The starting design was a 122-residue nanobody directed at the GXWXG protein of Candidatus Kentron sp. FW, and it could not be placed on that target with any certainty. All structures and binding effects described here came from computation, with nothing measured. Residues are numbered sequentially along each chain, rather than by an antibody scheme.

Target sequence, possibly one domain of the protein: MSEKSVANFIEKCLSGDARQEDIDDFVEQWHEGDGGLPLNEYLGMTETEYSLWVTNPETLSIVIDNHRMVRSTIPRPPVSAIEGKGLRVAV

Starting nanobody: QVQLQESGGGLVQAGGSLRLSCAASGTTFIIYFRGWYRQAPGKERELVAGITRTGKTKYADSVKGRFTISRDNAKNTVYLQMNSLKPEDTAVYYCAVEMFVLRGGYGLQSYWGQGTQVTVSS

Structure prediction before any mutation:
Amino acid sequence: MSEKSVANFIEKCLSGDARQEDIDDFVEQWHEGDGGLPLNEYLGMTETEYSLWVTNPETLSIVIDNHRMVRSTIPRPPVSAIEGKGLRVAV
Amino acid sequence: QVQLQESGGGLVQAGGSLRLSCAASGTTFIIYFRGWYRQAPGKERELVAGITRTGKTKYADSVKGRFTISRDNAKNTVYLQMNSLKPEDTAVYYCAVEMFVLRGGYGLQSYWGQGTQVTVSS
Repeated sequence: MSEKSVANFIEKCLSGDARQEDIDDFVEQWHEGDGGLPLNEYLGMTETEYSLWVTNPETLSIVIDNHRMVRSTIPRPPVSAIEGKGLRVAV
Repeated sequence: QVQLQESGGGLVQAGGSLRLSCAASGTTFIIYFRGWYRQAPGKERELVAGITRTGKTKYADSVKGRFTISRDNAKNTVYLQMNSLKPEDTAVYYCAVEMFVLRGGYGLQSYWGQGTQVTVSS
């Protein structure tokens, strides 16, 4: 198995290798693992995104879509110290 | 806080039926798993039946074909229909849930009901 190639749930959704319905499979993998990460990090979510999802499950599609939008539409300045604007819930 | 309210236990003769209910309240978090456990005097607590949020079910071998777990998501309630009851089904039955949490490292936490007695007489 590849130590560097384990994509988290969000990354797999962006690549098309997972659907949002698969999130419980990732939770189960986290639950059965030896656990080095909080669940939100294991899933690839910020704390805010995780909080939205667990309190309002229908937001999962919004969380995924916002990752797609940020990835494809907002280049950052060349300086690496940039401020993420975070999840835009307005969708 | 999360509260689990069990009902439906009681005394029944062998061959009879009971339906247990467990309503969850005090949370808006996703419940990942709901289960019924039982503990007879002097024995360890055991899983009787469980259901995931996607509807997958699991049963102890000793109850397969006699017990059925189901849920009503609108009422946030899980049920255990117990048919063909036997004296060895006598136990305290506990409702339990695993729920996503926001504190203490984000993950799952278990919550338990107070238990309801089921007594099956011969």

The first step applied Y32E+G105N, in CDR1 and CDR3 respectively. With the starting design unplaced, neither old residue had known partners. The pair was predicted to weaken binding. The variant also lacked a reliable placement, so contacts offered no explanation, and the starting design remained the baseline.

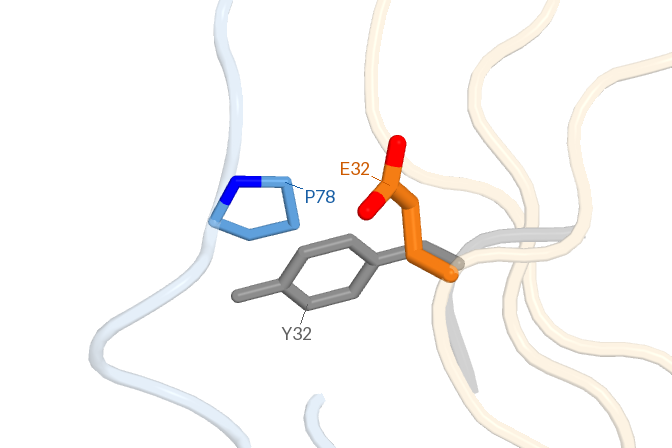
Y32E near target Pro78, with the old side chain in gray, the new one in orange and the target in blue. In every panel, a dashed line is a polar contact in that particular model; a bond that most other predictions lack is treated as absent in the text.

Step 2 made F29L in CDR1 and V101L+Y106F in CDR3, again at positions without assigned contacts. This variant was predicted to bind about the same and was not retained. It did, however, take up a defined position. The binder's Phe106 lay against target Asn40, Glu47 and Tyr50 and formed a main-chain hydrogen bond with Leu39. The backbone of binder Leu101 bonded to target Tyr50, while binder Leu29 only grazed Thr55.

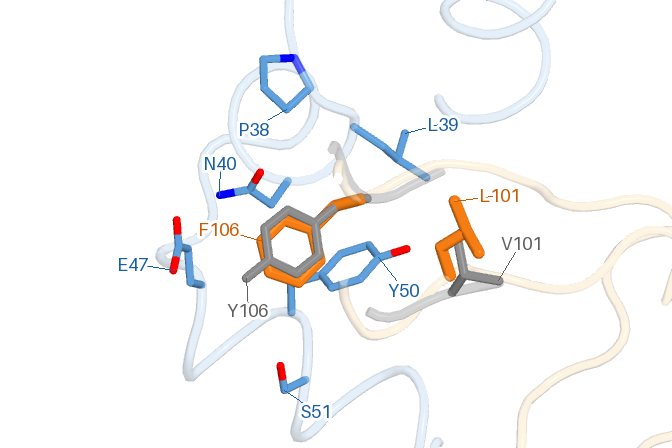
Y106F and V101L with target Leu39, Asn40, Glu47 and Tyr50.

Step 3, F100W+L102Q, enlarged one CDR3 side chain and made another polar, neither having established partners. The variant behaved as a compromised binder in the prediction and was dropped. Its placement was uncertain, leaving the effects of bulk and polarity unresolved.

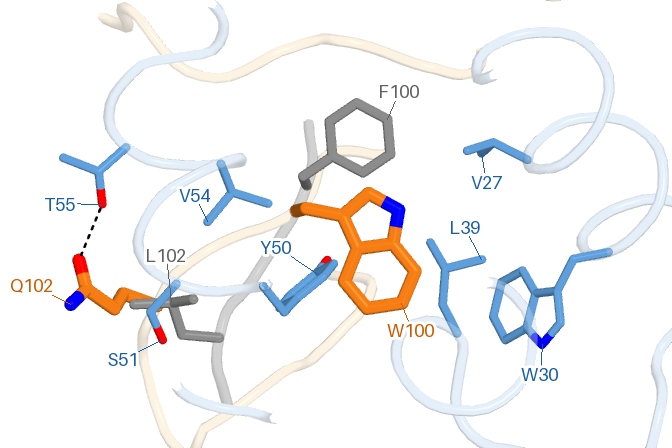
F100W and L102Q with target Trp30, Leu39, Tyr50 and Val54.

Step 4, Y32N+R53K, removed an aromatic ring from CDR1 and exchanged one positive residue for another in CDR2, both with unknown contacts. The variant was expected to bind more loosely and was set aside. No trustworthy complex emerged to show why.

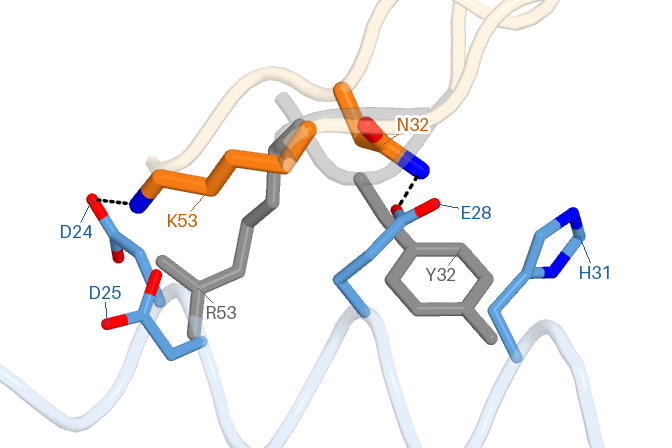
R53K and Y32N with target Asp24, Asp25, Glu28 and His31.

In step 5, F100V+G107Y removed a ring at one unplaced CDR3 position and added one at another. Predicted binding weakened, and the baseline stood. Replacing glycine can restrict a loop's shape, but without a dependable structure this remained conjecture.

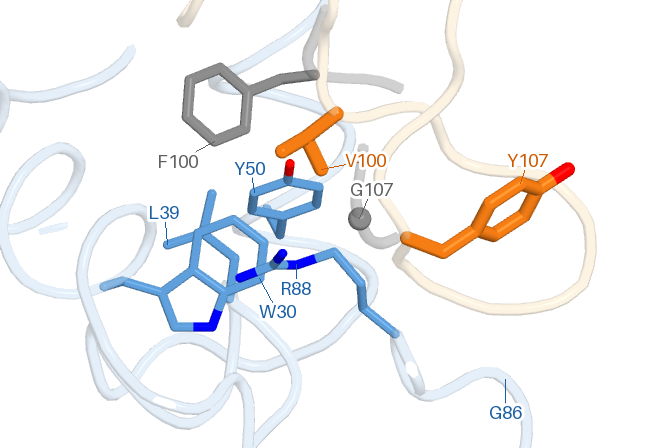
F100V and G107Y with target Trp30, Leu39 and Tyr50.

Step 6 altered all three loops through F29Y+R53N+F100S, still with no contacts known for the old residues. The variant was computed to bind worse and was discarded. It too found no settled position, so the loss could not be traced to any one substitution.

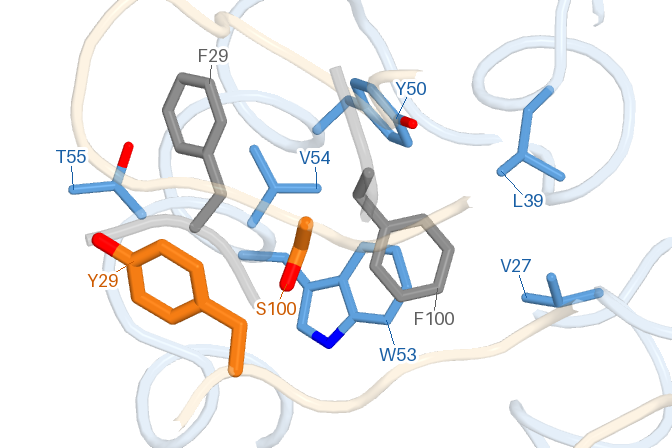
F100S and F29Y with target Tyr50, Trp53, Val54 and Thr55.

Step 7, T28R+L102F, added a charge to CDR1 and a ring to CDR3, at positions whose partners were undefined. The variant was modelled as equivalent to the baseline. Its placement stayed unclear, and neither substitution was carried forward.

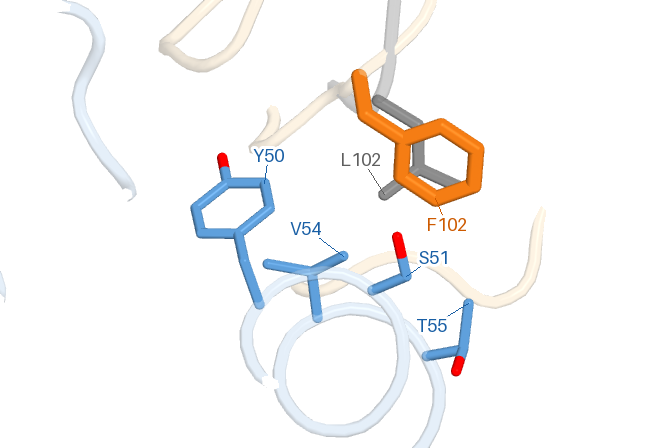
L102F with target Tyr50, Ser51, Val54 and Thr55.

Step 8 introduced I30P alone, replacing a CDR1 isoleucine that had no assigned contact. The variant was predicted to bind more tightly and became the baseline. The nanobody now had a defined position, with its Pro30 resting against target Val54. Proline restricts the backbone while offering a small nonpolar surface, so it may have steadied CDR1 in a shape suited to this hydrophobic spot.

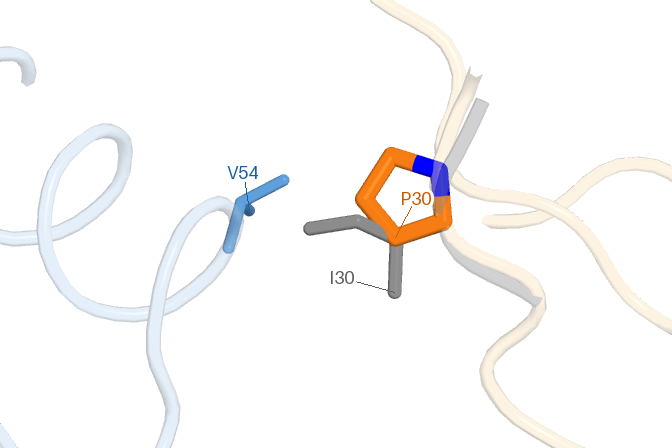
I30P beside target Val54.

Step 9 made Y32W. The binder's Tyr32 had hydrogen-bonded to target Asp24 and leaned on both Asp24 and Val27. The substitution was predicted to weaken binding and was not kept. Trp32 touched the same residues but lacked the hydrogen bond, and the nanobody shifted. Binder Arg53 lost its bond to the backbone of target Trp53, and binder Phe100 left Tyr50 for Leu39. New contacts from binder Thr54 to Asp24 and binder Leu102 to Tyr50 apparently did not compensate. In this background, the larger ring seemed to fit only at the expense of hydrogen bonds.

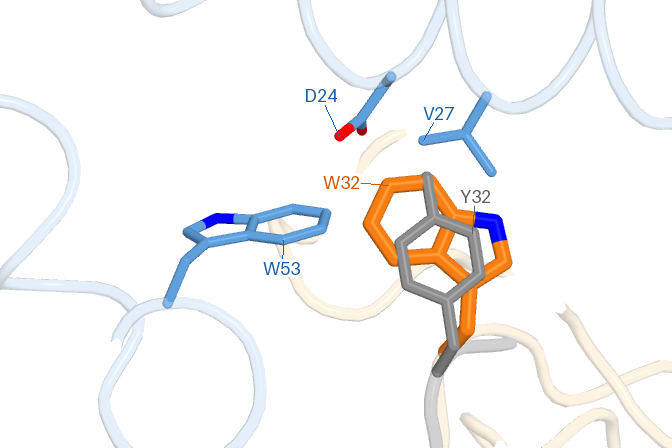
Y32W with target Asp24, Val27 and Trp53.

Step 10 combined R53V+Y106N. The binder's Arg53 had bonded to the backbone of target Trp53 and Val54, and lay against both and Pro57. Its Tyr106 had contacted target Asn40, Glu47 and Tyr50, with a main-chain bond to Leu39. Predicted binding was far worse, and the variant was rejected. It could no longer be placed reliably. Valine lacks arginine's reach and side-chain hydrogen-bond donors, and asparagine offers much less surface than tyrosine, so two anchors may have been lost together.

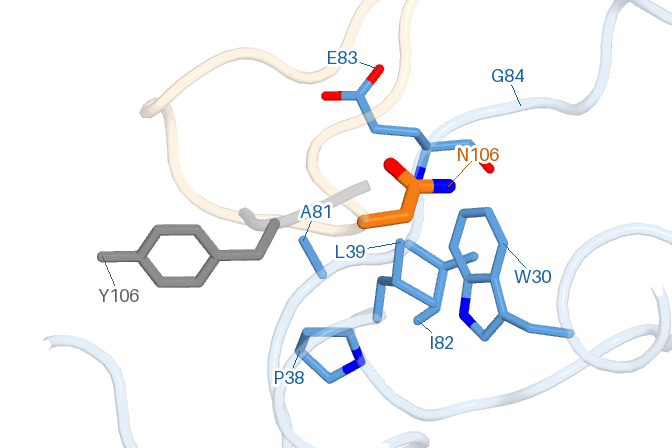
Y106N with target Trp30, Pro38 and Leu39.

Step 11 changed CDR2 through T52L+K56R. Binder Thr52 had touched and hydrogen-bonded to target Asp24, while binder Lys56 had touched Asp24 and formed a salt bridge with Asp25. The variant behaved as an improved binder in the prediction, and both substitutions entered the baseline. Leu52 still lay against Asp24, without the hydrogen bond, and Arg56 kept only the salt bridge. Arginine's broad charged group may have paired better with the carboxylate, but the contacts alone did not account for the gain.

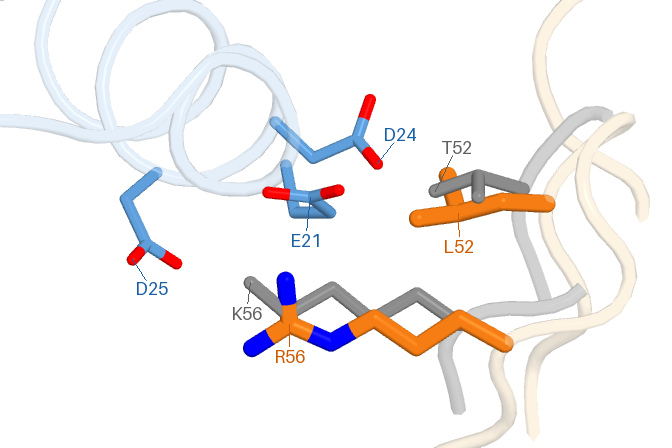
K56R and T52L with target Glu21, Asp24 and Asp25.

Step 12 applied Y32W+E98L+G105D. Binder Tyr32 had bonded to target Asp24 and touched Val27, binder Glu98 had bonded to His31, and Gly105 had no lasting partner. The variant was expected to bind more tightly, and all three substitutions were adopted. This time Trp32 kept the hydrogen bond to Asp24 and spread across Asp24, Val27 and Glu28. Leu98 rested on target His31, Asp105 made no consistent contact, and binder Phe100 lost touch with Tyr50. Removing a negative charge facing an acidic helix may have helped, although no substitution was isolated. The contrast with step 9 suggested that tryptophan's value depended on its surroundings.

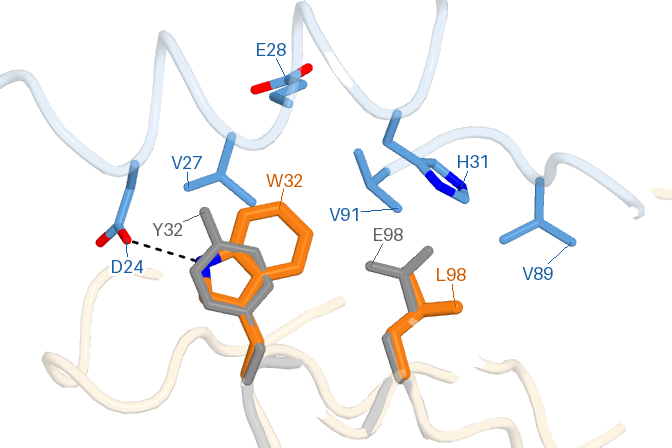
Y32W and E98L with target Asp24, Val27, Glu28 and His31.

Step 13, W32Y+F33S, replaced the tryptophan that covered target Asp24, Val27 and Glu28, along with a neighboring phenylalanine that had no persistent target contact. The pair was predicted to weaken binding greatly and was discarded. The nanobody lost its defined position. Because earlier designs had been placed with Tyr32, a structural role for Phe33 in supporting the loops was plausible, though untested alone.

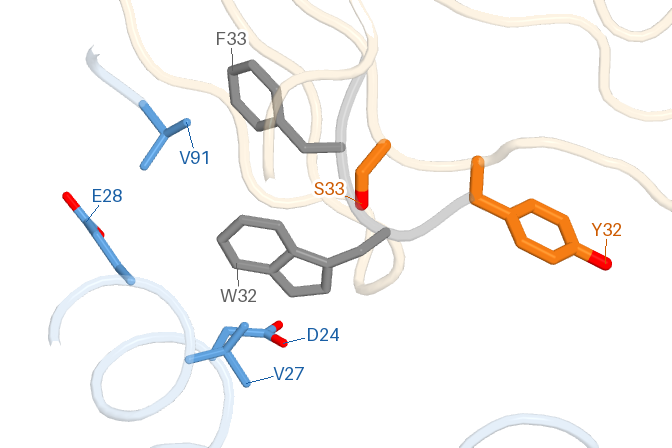
W32Y and F33S with target Asp24, Val27 and Glu28.

Step 14 made F100I+S110R in CDR3. Binder Phe100 had lain against target Trp53 and Val54, whereas Ser110 had no regular partner. The variant was computed to bind worse, leaving the baseline in place. Ile100 kept both contacts and added Tyr50, and Arg110 bonded to target His31. The backbone of binder Val101 also bonded to Tyr50, while binder Leu102 and Leu108 reached Ser51 and Val27 respectively. These additions did not explain the decline. Isoleucine may have fitted the hydrophobic patch less well than a flat ring, or Arg110 may have carried its own cost.

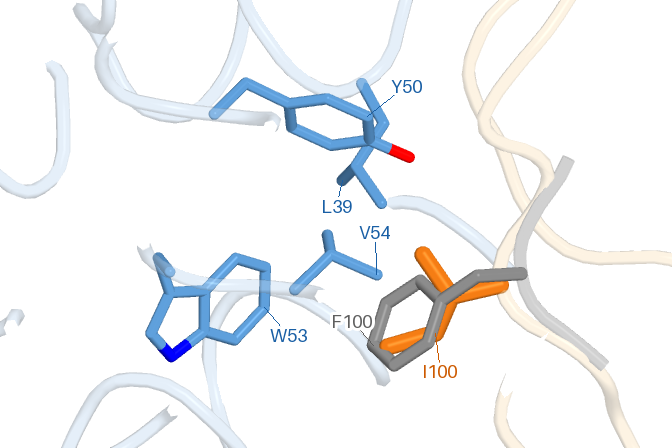
F100I with target Leu39, Tyr50, Trp53 and Val54.

Step 15 introduced T54S+Y106L. Binder Thr54 had only brushed target Asp24, while Tyr106 held its main-chain bond to Leu39 and its contacts with Asn40, Glu47 and Tyr50. The variant was modelled as an improved binder and became the baseline. Ser54 hydrogen-bonded to Asp24, Leu106 preserved all the tyrosine's contacts, and the backbones of binder Val101 and Gly107 gained bonds to target Tyr50. The smaller side chains may have let both loops settle closer, though their contributions could not be separated.

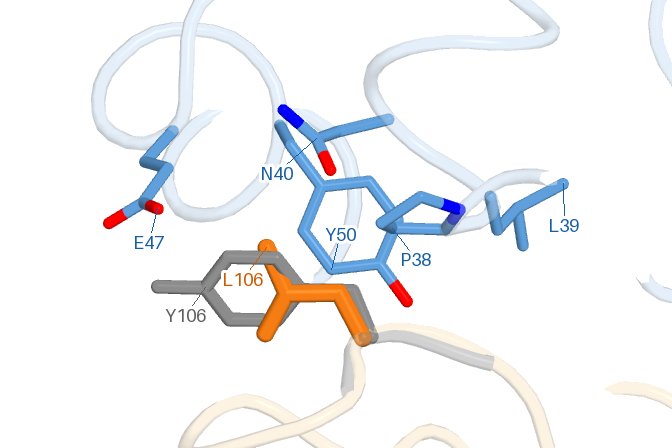
Y106L with target Leu39, Asn40, Glu47 and Tyr50.

Step 16 combined W32H+R56S. Binder Trp32 had bonded to target Asp24 and covered Val27 and Glu28, and Arg56 had paired with Asp25. The variant was predicted to bind far more loosely and was rejected. The nanobody moved, and neither His32 nor Ser56 kept a stable contact. Losing a broad ring and a positive charge together probably released its hold on the acidic helix.

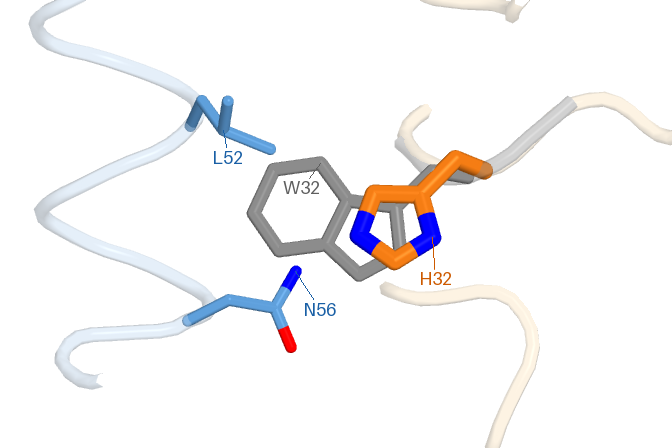
W32H with target Leu52 and Asn56.

The best design overall was that of step 15, carrying I30P+Y32W+T52L+T54S+K56R+E98L+G105D+Y106L. It was predicted to bind far better than the starting design, and its interface was modelled with confidence.

Final nanobody: QVQLQESGGGLVQAGGSLRLSCAASGTTFPIWFRGWYRQAPGKERELVAGILRSGRTKYADSVKGRFTISRDNAKNTVYLQMNSLKPEDTAVYYCAVLMFVLRGDLGLQSYWGQGTQVTVSS

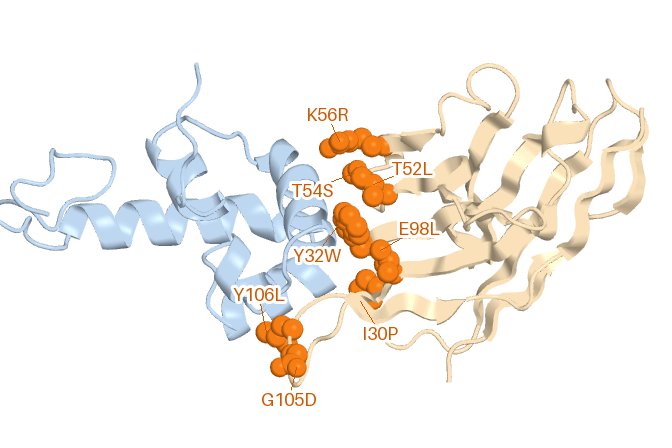
The final complex, with the target in pale blue, the binder in pale orange and side chains differing from the start as orange spheres.

The predictions favored a binder that engaged two neighboring surfaces. On the target's acidic helix, they favored hydrogen-bond donors and positive charges: binder Trp32 and Ser54 bonded to Asp24, while Arg56 and Lys58 formed salt bridges with Asp25 and Glu28. Nonpolar side chains completed this side, with binder Trp32 over Val27, Leu52 against Asp24, Leu98 on His31, and Leu108 on Trp30 and His31.

On the more hydrophobic surface around target Tyr50, Trp53 and Val54, the predictions favored proline at binder position 30, phenylalanine at 100 and leucine at 102, with the long Arg53 reaching Pro57 and the backbone of Val54. CDR3 also supplied backbone hydrogen bonds, from positions 101 and 107 to target Tyr50 and from 106 to Leu39. Position 106 appeared to need a sizeable hydrophobic side chain but no ring, since tyrosine, phenylalanine and leucine made the same contacts.

The predictions disfavored small or charged residues at binder position 32, removal of the positive charge at 56, a small polar residue at 33 or 106, and every tested replacement of Arg53 or Phe100. Each of these was tried only alongside other substitutions, so the individual warnings remained tentative. Additional contacts did not in themselves guarantee better predicted binding.